The catalytic serine of TesA, an esterase from Pseudomonas aeruginosa, lay within the site addressed by a 72-residue helical minibinder. Around it, helices and loops of the target presented a mixture of hydrophobic side chains, polar groups and exposed backbone.

Target sequence: QTLLVVGDSISAALGLDTSQGWVALLQKRLADEGYDYRVVNASISGDTSAGGLARLPALLAEEKPALVVIELGGNDGLRGMAPAQLQQNLASMAQKARAEGAKVLLLGIQLPPNYGPRYIEAFSRVYGAVAAQEKTALVPFFLEGVGGVQGMMQADGIHPALAAQPRLLENVWPTLKPLL

Starting binder sequence: GDLSKWWSKRVLRVVKEVLDKYGKEELRREFKAIDDTEEMVKKFKELVKDYGLNEEELKNVLRLIFLLLGLV

The two are predicted to dock like this:
Amino acid sequence: QTLLVVGDSISAALGLDTSQGWVALLQKRLADEGYDYRVVNASISGDTSAGGLARLPALLAEEKPALVVIELGGNDGLRGMAPAQLQQNLASMAQKARAEGAKVLLLGIQLPPNYGPRYIEAFSRVYGAVAAQEKTALVPFFLEGVGGVQGMMQADGIHPALAAQPRLLENVWPTLKPLL
Amino acid sequence: GDLSKWWSKRVLRVVKEVLDKYGKEELRREFKAIDDTEEMVKKFKELVKDYGLNEEELKNVLRLIFLLLGLV
Repeated sequence: QTLLVVGDSISAALGLDTSQGWVALLQKRLADEGYDYRVVNASISGDTSAGGLARLPALLAEEKPALVVIELGGNDGLRGMAPAQLQQNLASMAQKARAEGAKVLLLGIQLPPNYGPRYIEAFSRVYGAVAAQEKTALVPFFLEGVGGVQGMMQADGIHPALAAQPRLLENVWPTLKPLL
Repeated sequence: GDLSKWWSKRVLRVVKEVLDKYGKEELRREFKAIDDTEEMVKKFKELVKDYGLNEEELKNVLRLIFLLLGLV
């Protein structure tokens, strides 16, 4: 069976060897625990929900995944995209994946504090709204224990460090495992 | 989105000047060829060395340039 990851630079492991990223750790964890899953990491640094939606139909046709993990929206939020547009795009992705027989897991992203509390709150609510509307699984806070934490960020202050990659996996695993 | 809501005019001006001077697509290709964020930050600091940025401004210019270059 195939697990498809559609994410941005976090899942693409920007600044790290791809074998060190949380998606590579997921692939190892699946094998170690005896799951017959092949992980396809289709993540692109800089990708937005619009970019992911545009690429998703071809990825579904090619990979025919049983599970799609969506790690997008951080770039949308940092660019100031309207939360309603993010919600529409993520909902469309979930609908397309489900129409092809895949289960969907959303990874929720929180924006840094400089974006103002009303925008941050509205943005963060999108993931719960999509999960409820489209009946997907949800990790509400993918970067819990990582974002902005000393020692968990690379030199750019933007991307999770090598030390953070196991924590990213642990933030996902309890919600992902029941979907296997 | 309207970046001016969350970014100072000085930060936006510096970012615009850097992208205009070096070319957004050329910088994108150069930065995407770098696989080490320490080297990315070093290259970034060289691009902006003459703007007299304080530490907060430097961080904000870095974040906005990386965002616009697709490195986030």

All structures were computer models, and the effects on binding were predicted from those models rather than measured. In the starting complex, the binder's N-terminal segment lay against target R79, Y115 and Y119. Its fourth helix covered the target loop from Q154 to D156, and its fifth helix met target L78, R79, D156 and I158. The backbone of its C-terminal tail formed hydrogen bonds with the serine, S9, and with target G46, N75 and H159. Each candidate was made from the current lead, initially this starting design, and compared with it.

Predicted binding with W6V+L68E improved greatly. In the binder's first helix, the small valine kept the contacts that tryptophan had made with target Y115 and Y119, while position 68, in the fifth helix, only grazed target R79 before and after. Binder W7 now rested on target L78 and donated a hydrogen bond to its backbone, and binder L71 reached target L14. Backbone hydrogen bonds from binder G1 and L67 to target R79 were lost, as was the contact of binder E38 with target A155. Removing a bulky ring may have let the binder settle differently, although neither mutation was tested alone. The candidate became the current lead.

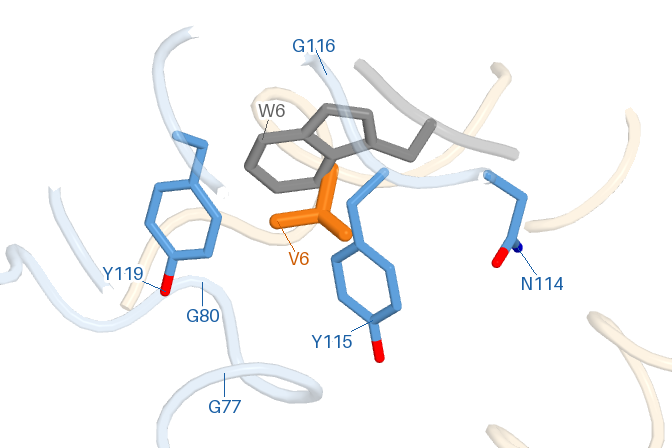
Binder W6V is shown near target N114, Y115 and Y119, with the old side chain in gray, the new one in orange and target residues in blue. Only one of the repeated predictions is pictured each time, with dashes for its possible hydrogen bonds; the text counts only contacts that most of the models share.

W7F was predicted to come out far ahead of the current lead. The tryptophan, in a loop just after the first helix, had touched target L78 and Y115, whereas phenylalanine kept only Y115 and could not form the hydrogen bond. Binder G1 regained its backbone bond to target R79, and binder V6 and M40 met target N114 and L14, respectively. Binder L3 left target R79, and binder V72 lost its bond to the backbone of target S9. The smaller ring plausibly allowed a better fit around Y115, and W7F was carried forward.

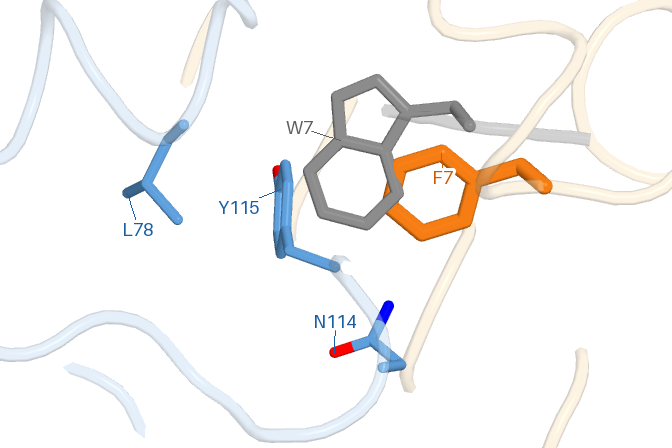
Binder W7F is shown with target L78, N114 and Y115.

With G1D+L62Q engineered into the binder, the target was expected to find it an essentially unchanged partner. At the binder's N-terminus, D1 bonded to the backbone of target G80 instead of R79 and leaned on target A82. In the fifth helix, Q62 replaced leucine's packing against target D156 with a hydrogen bond to that residue's backbone. Binder L3 returned to target R79, but contacts elsewhere with target N114, A155 and I158 were lost. Gains and losses appeared to cancel, and the current lead was kept.

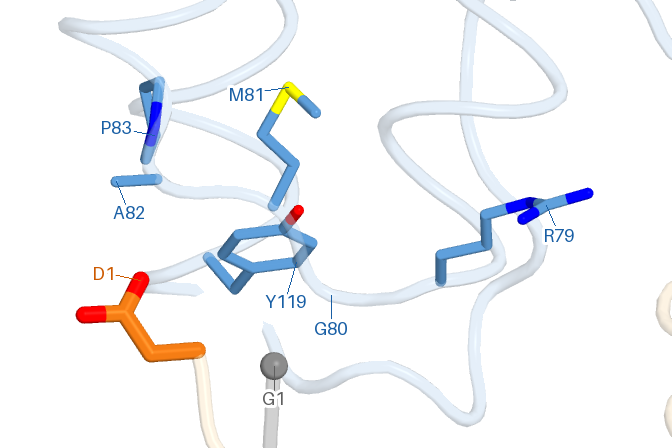
Binder G1D is shown beside target R79, G80, M81 and A82.

The modelled grip of T37Q+L67M on the target was far looser than that of the current lead. Binder T37, in the fourth helix, had formed a hydrogen bond with target Q154 and fitted against D156. Binder L67, in the fifth, had nestled among target N75, L78 and R79. The candidate could not be placed reliably on the target, so its new contacts were unknown. Longer, more flexible side chains may have suited these close-fitting positions poorly, but the loss could not be assigned to either mutation. Both were dropped.

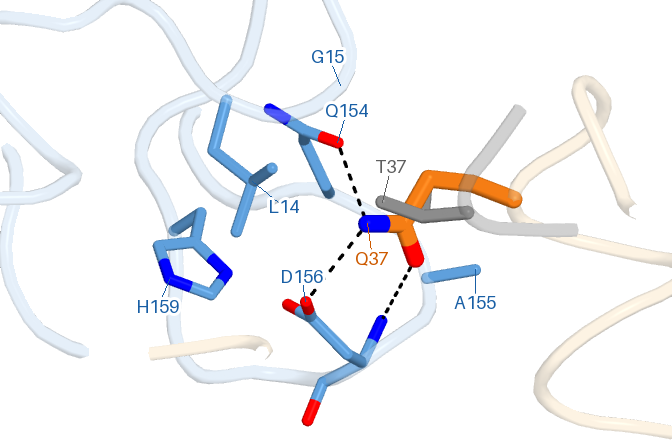
Binder T37Q is shown with target Q154, A155, D156 and H159.

D2P+D36T was computed to be favorable for binding. Neither binder aspartate had made a lasting contact with the target. P2, at the start of the first helix, now sat against target G80, while T36, in the loop before the fourth helix, brushed target G15. Binder L3 regained target R79 as binder G1 lost its hydrogen bond there. Proline is well suited to the first turn of a helix, and its ring can lie close against a glycine. That fit may have helped, as may the removal of negative charge. The mutations entered the current lead together.

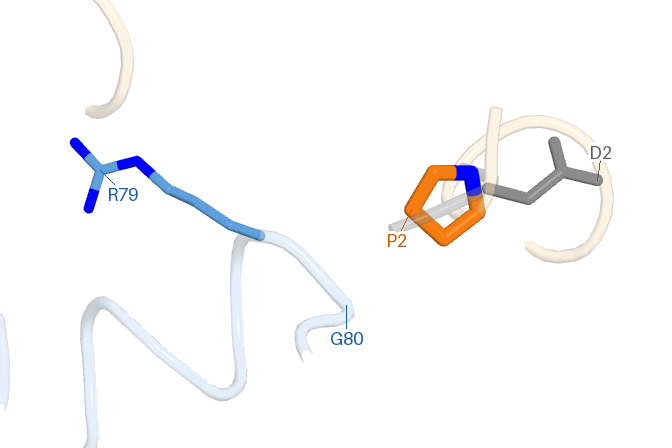
Binder D2P is shown next to target R79 and G80.

Predicted binding with K9E+V72I worsened. Binder position 9, in the second helix, had no persistent target contact with either charge. At the C-terminus, I72 preserved the backbone hydrogen bonds to target S9, G46 and N75 and the contact with I158, but its packing shifted from target N75 to L78. These modest differences did not clearly explain the decline, and a longer-range effect of the charge reversal remained possible. The candidate was set aside.

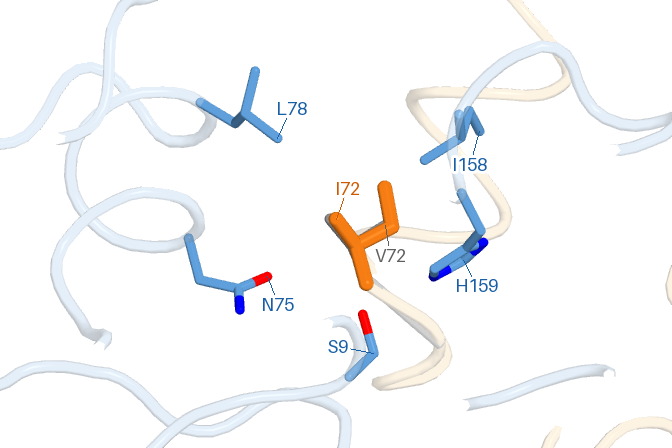
Binder V72I is shown among target S9, N75, L78 and I158.

V72M was expected to finish about level with the current lead. Methionine likewise lay against target L78 and I158 and preserved the tail's hydrogen bonds, adding one to the backbone of target S9. Binder V41 lost contact with target A155. The tolerance suggested that this position worked largely through its backbone, with some freedom in the hydrophobic side chain. Valine was retained.

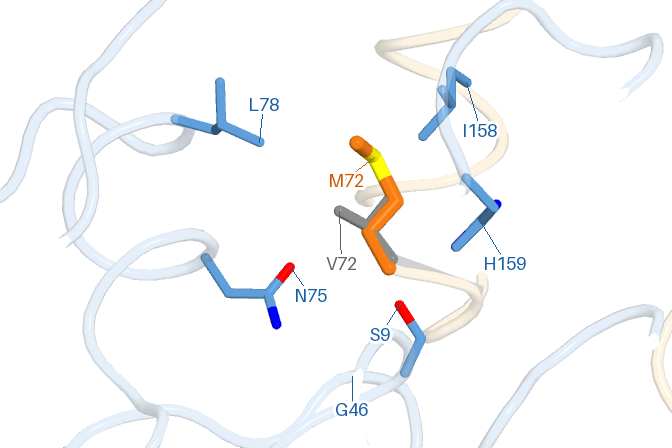
Binder V72M is shown with target S9, G46, N75, L78 and I158.

Introducing L71Y made the binder a much looser partner in the prediction. Like leucine, the tyrosine in the tail contacted target L14 and kept a backbone hydrogen bond to target H159. At the other end of the binder, however, P2, L3 and F7 lost their respective contacts with target G80, R79 and Y115. Binder L3 moved to target Y115, and binder R63 and V72 picked up target G157 and L78. Accommodating the larger, more polar ring may have shifted the whole binder at the expense of its N-terminal contacts. The mutation was not kept.

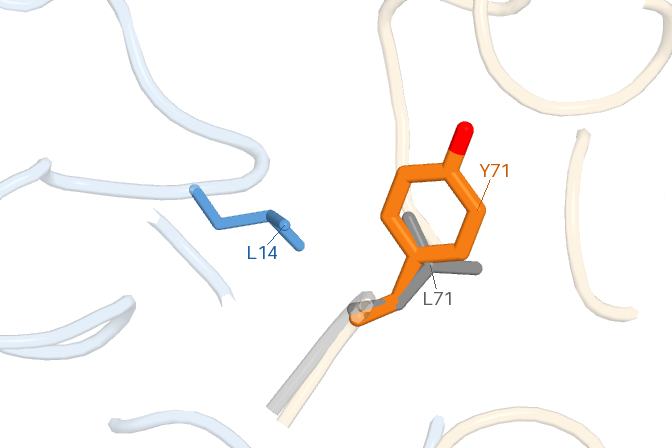
Binder L71Y is shown beside target L14.

The R63L candidate's predicted grip was tighter than that of the current lead. Arginine at this position in the fifth helix had rested on target I158 alone, whereas leucine bridged target L78 and I158. No other contacts changed. A compact nonpolar side chain probably matched these aliphatic residues better than a long, charged one, which is costly to shield from water. R63L was carried forward.

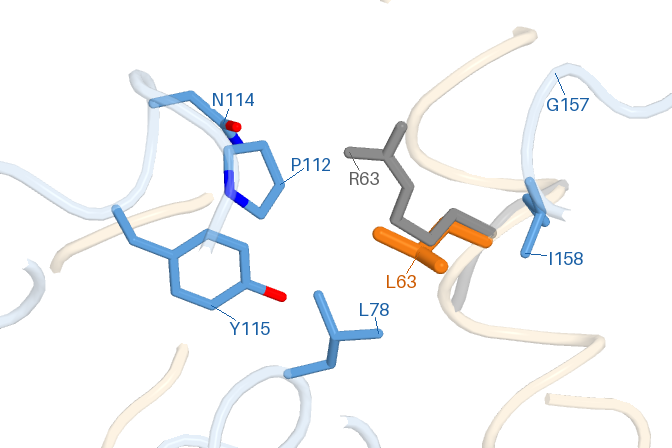
Binder R63L is shown with target L78, Y115 and I158.

L3H+T37F was predicted to be strongly unfavorable for binding. Binder H3 remained against target R79 and added a hydrogen bond to the backbone of target L78. Binder F37 spread across target L14, G15, Q154, D156 and H159, but gave up threonine's hydrogen bonds to target Q154 and the A155 backbone. Binder V6, M40 and F66 also lost their respective contacts with target N114, L14 and D156. The ring may have crowded out its neighbors while leaving polar groups unpaired, although a cost from L3H could not be excluded. The current lead stood.

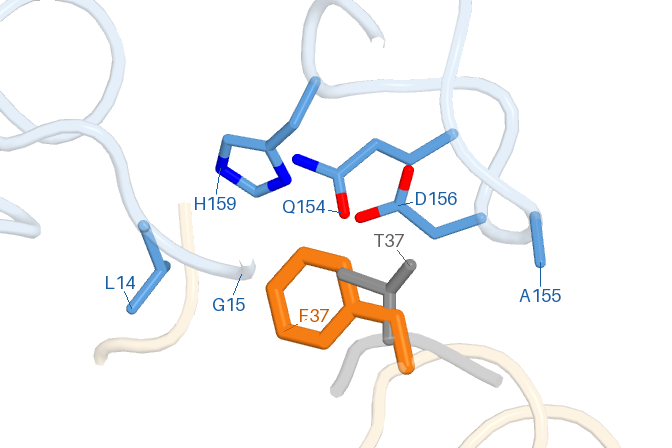
Binder T37F is shown among target L14, G15, Q154, D156 and H159.

Predicted binding with P2N held roughly steady. Asparagine made only glancing contact with target G80, where proline had packed. Meanwhile, binder G1 and G70 formed backbone hydrogen bonds with target R79 and G46, respectively, which may have offset the lost packing. Proline stayed in the current lead.

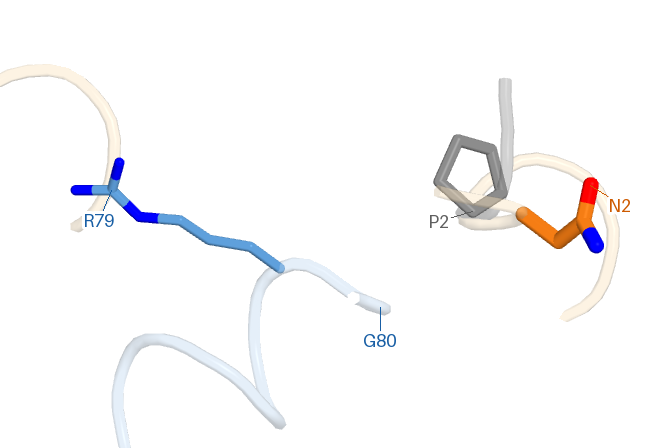
Binder P2N is shown near target R79 and G80.

L63F+V72I came out about even with the current lead in the prediction. Binder F63 spanned target L78 and I158 as leucine had, and binder I72 kept the tail's hydrogen bonds but no longer packed against target N75. Binder G70 gained a backbone bond to target G46, while binder F7 lost target Y115. Position 63 thus seemed to accept an aromatic side chain, at least in this pairing. Neither mutation was adopted.

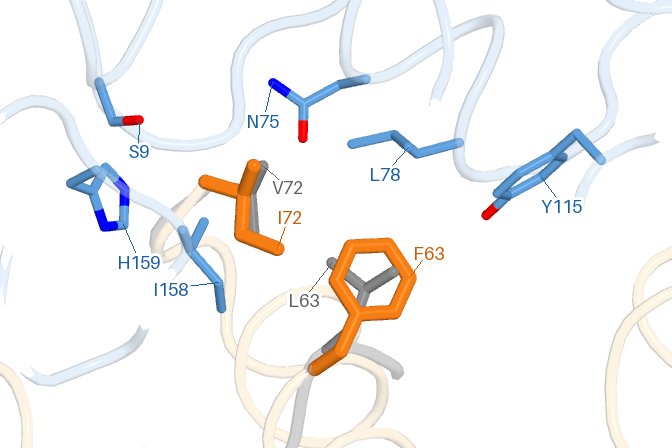
Binder L63F and V72I are shown with target S9, N75, L78, Y115 and I158.

With V6F, the target was expected to find the binder much the same partner. Phenylalanine kept the contact with target Y115 and exchanged target N114 for Y119, resembling the starting tryptophan. An aromatic ring was therefore tolerated here alongside binder F7, which argued against a simple rule that smaller was better at position 6. The current lead kept its valine.

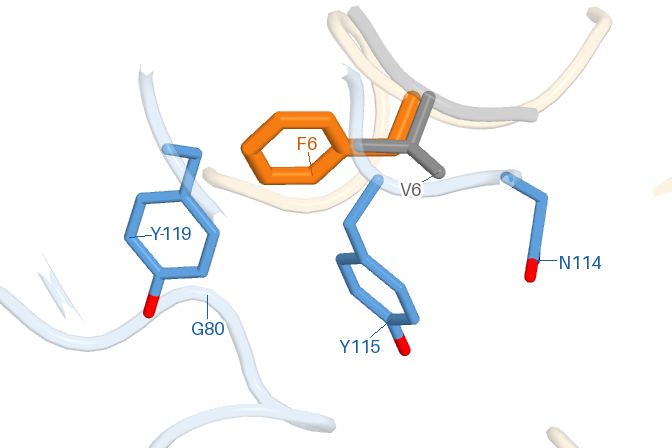
Binder V6F is shown beside target N114, Y115 and Y119.

The computed grip of D35K+L47A was neither appreciably tighter nor looser than before. Binder position 35, in a loop, skimmed target G15 as aspartate, and G15 and L16 as lysine. Binder position 47, in the fourth helix, made no stable target contact in either form. A backbone bond between binder G70 and target G46 appeared again without evident benefit. The result was consistent with both positions lying outside the main interface, and the mutations were not retained.

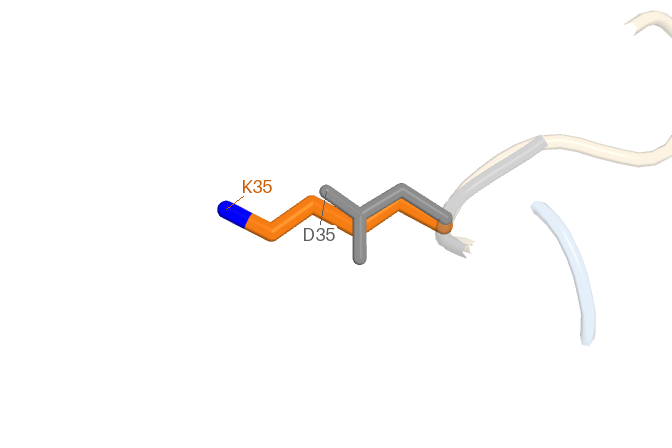
Binder D35K is shown alone, with no target residue near enough to be drawn.

The best design overall was the R63L candidate, which carried D2P+W6V+W7F+D36T+R63L+L68E relative to the start. It was predicted to bind far better than the starting design, and its interface was modelled with confidence.

Final binder sequence: GPLSKVFSKRVLRVVKEVLDKYGKEELRREFKAIDTTEEMVKKFKELVKDYGLNEEELKNVLLLIFLELGLV

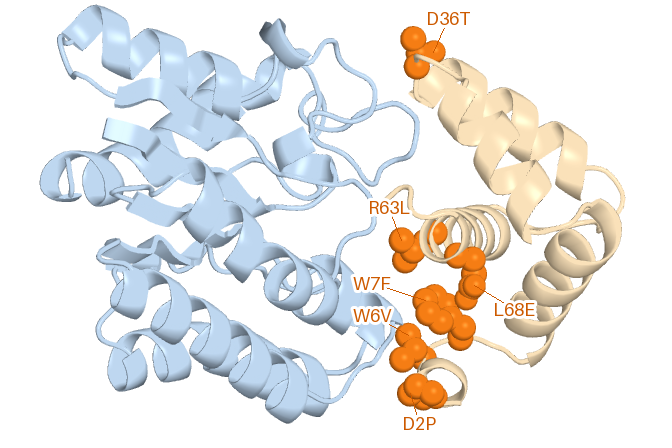
The final complex is shown with the target in pale blue, the binder in pale orange and the side chains that differ from the start as orange spheres.

Taken together, the predictions favored a binder that covered target L78 and I158 with nonpolar side chains, supplied here by L63, F66 and L67. At binder position 63, leucine was preferred to arginine, and phenylalanine appeared acceptable. Against target Y115, phenylalanine was much preferred to tryptophan at binder position 7, while position 6 accepted valine or phenylalanine. Binder P2 and L3 covered target G80 and R79, although asparagine served about as well at position 2. The target loop from Q154 to D156 was matched by a small hydrogen-bonding threonine at binder position 37, supported by E38, V41 and L62. In the binder's tail, the favored arrangement placed L71 against target L14 and a hydrophobic residue such as valine or methionine at position 72, with the backbone bonded to target S9, G46, N75 and H159.

The predictions argued against tyrosine at binder position 71. They also cautioned against larger residues at position 37, and against L3H, K9E and L67M, although each of these was seen only alongside another mutation. Added contacts or hydrogen bonds did not by themselves signal better predicted binding, and the models generally favored side chains that fitted their own patch while leaving the rest of the binder seated on the target.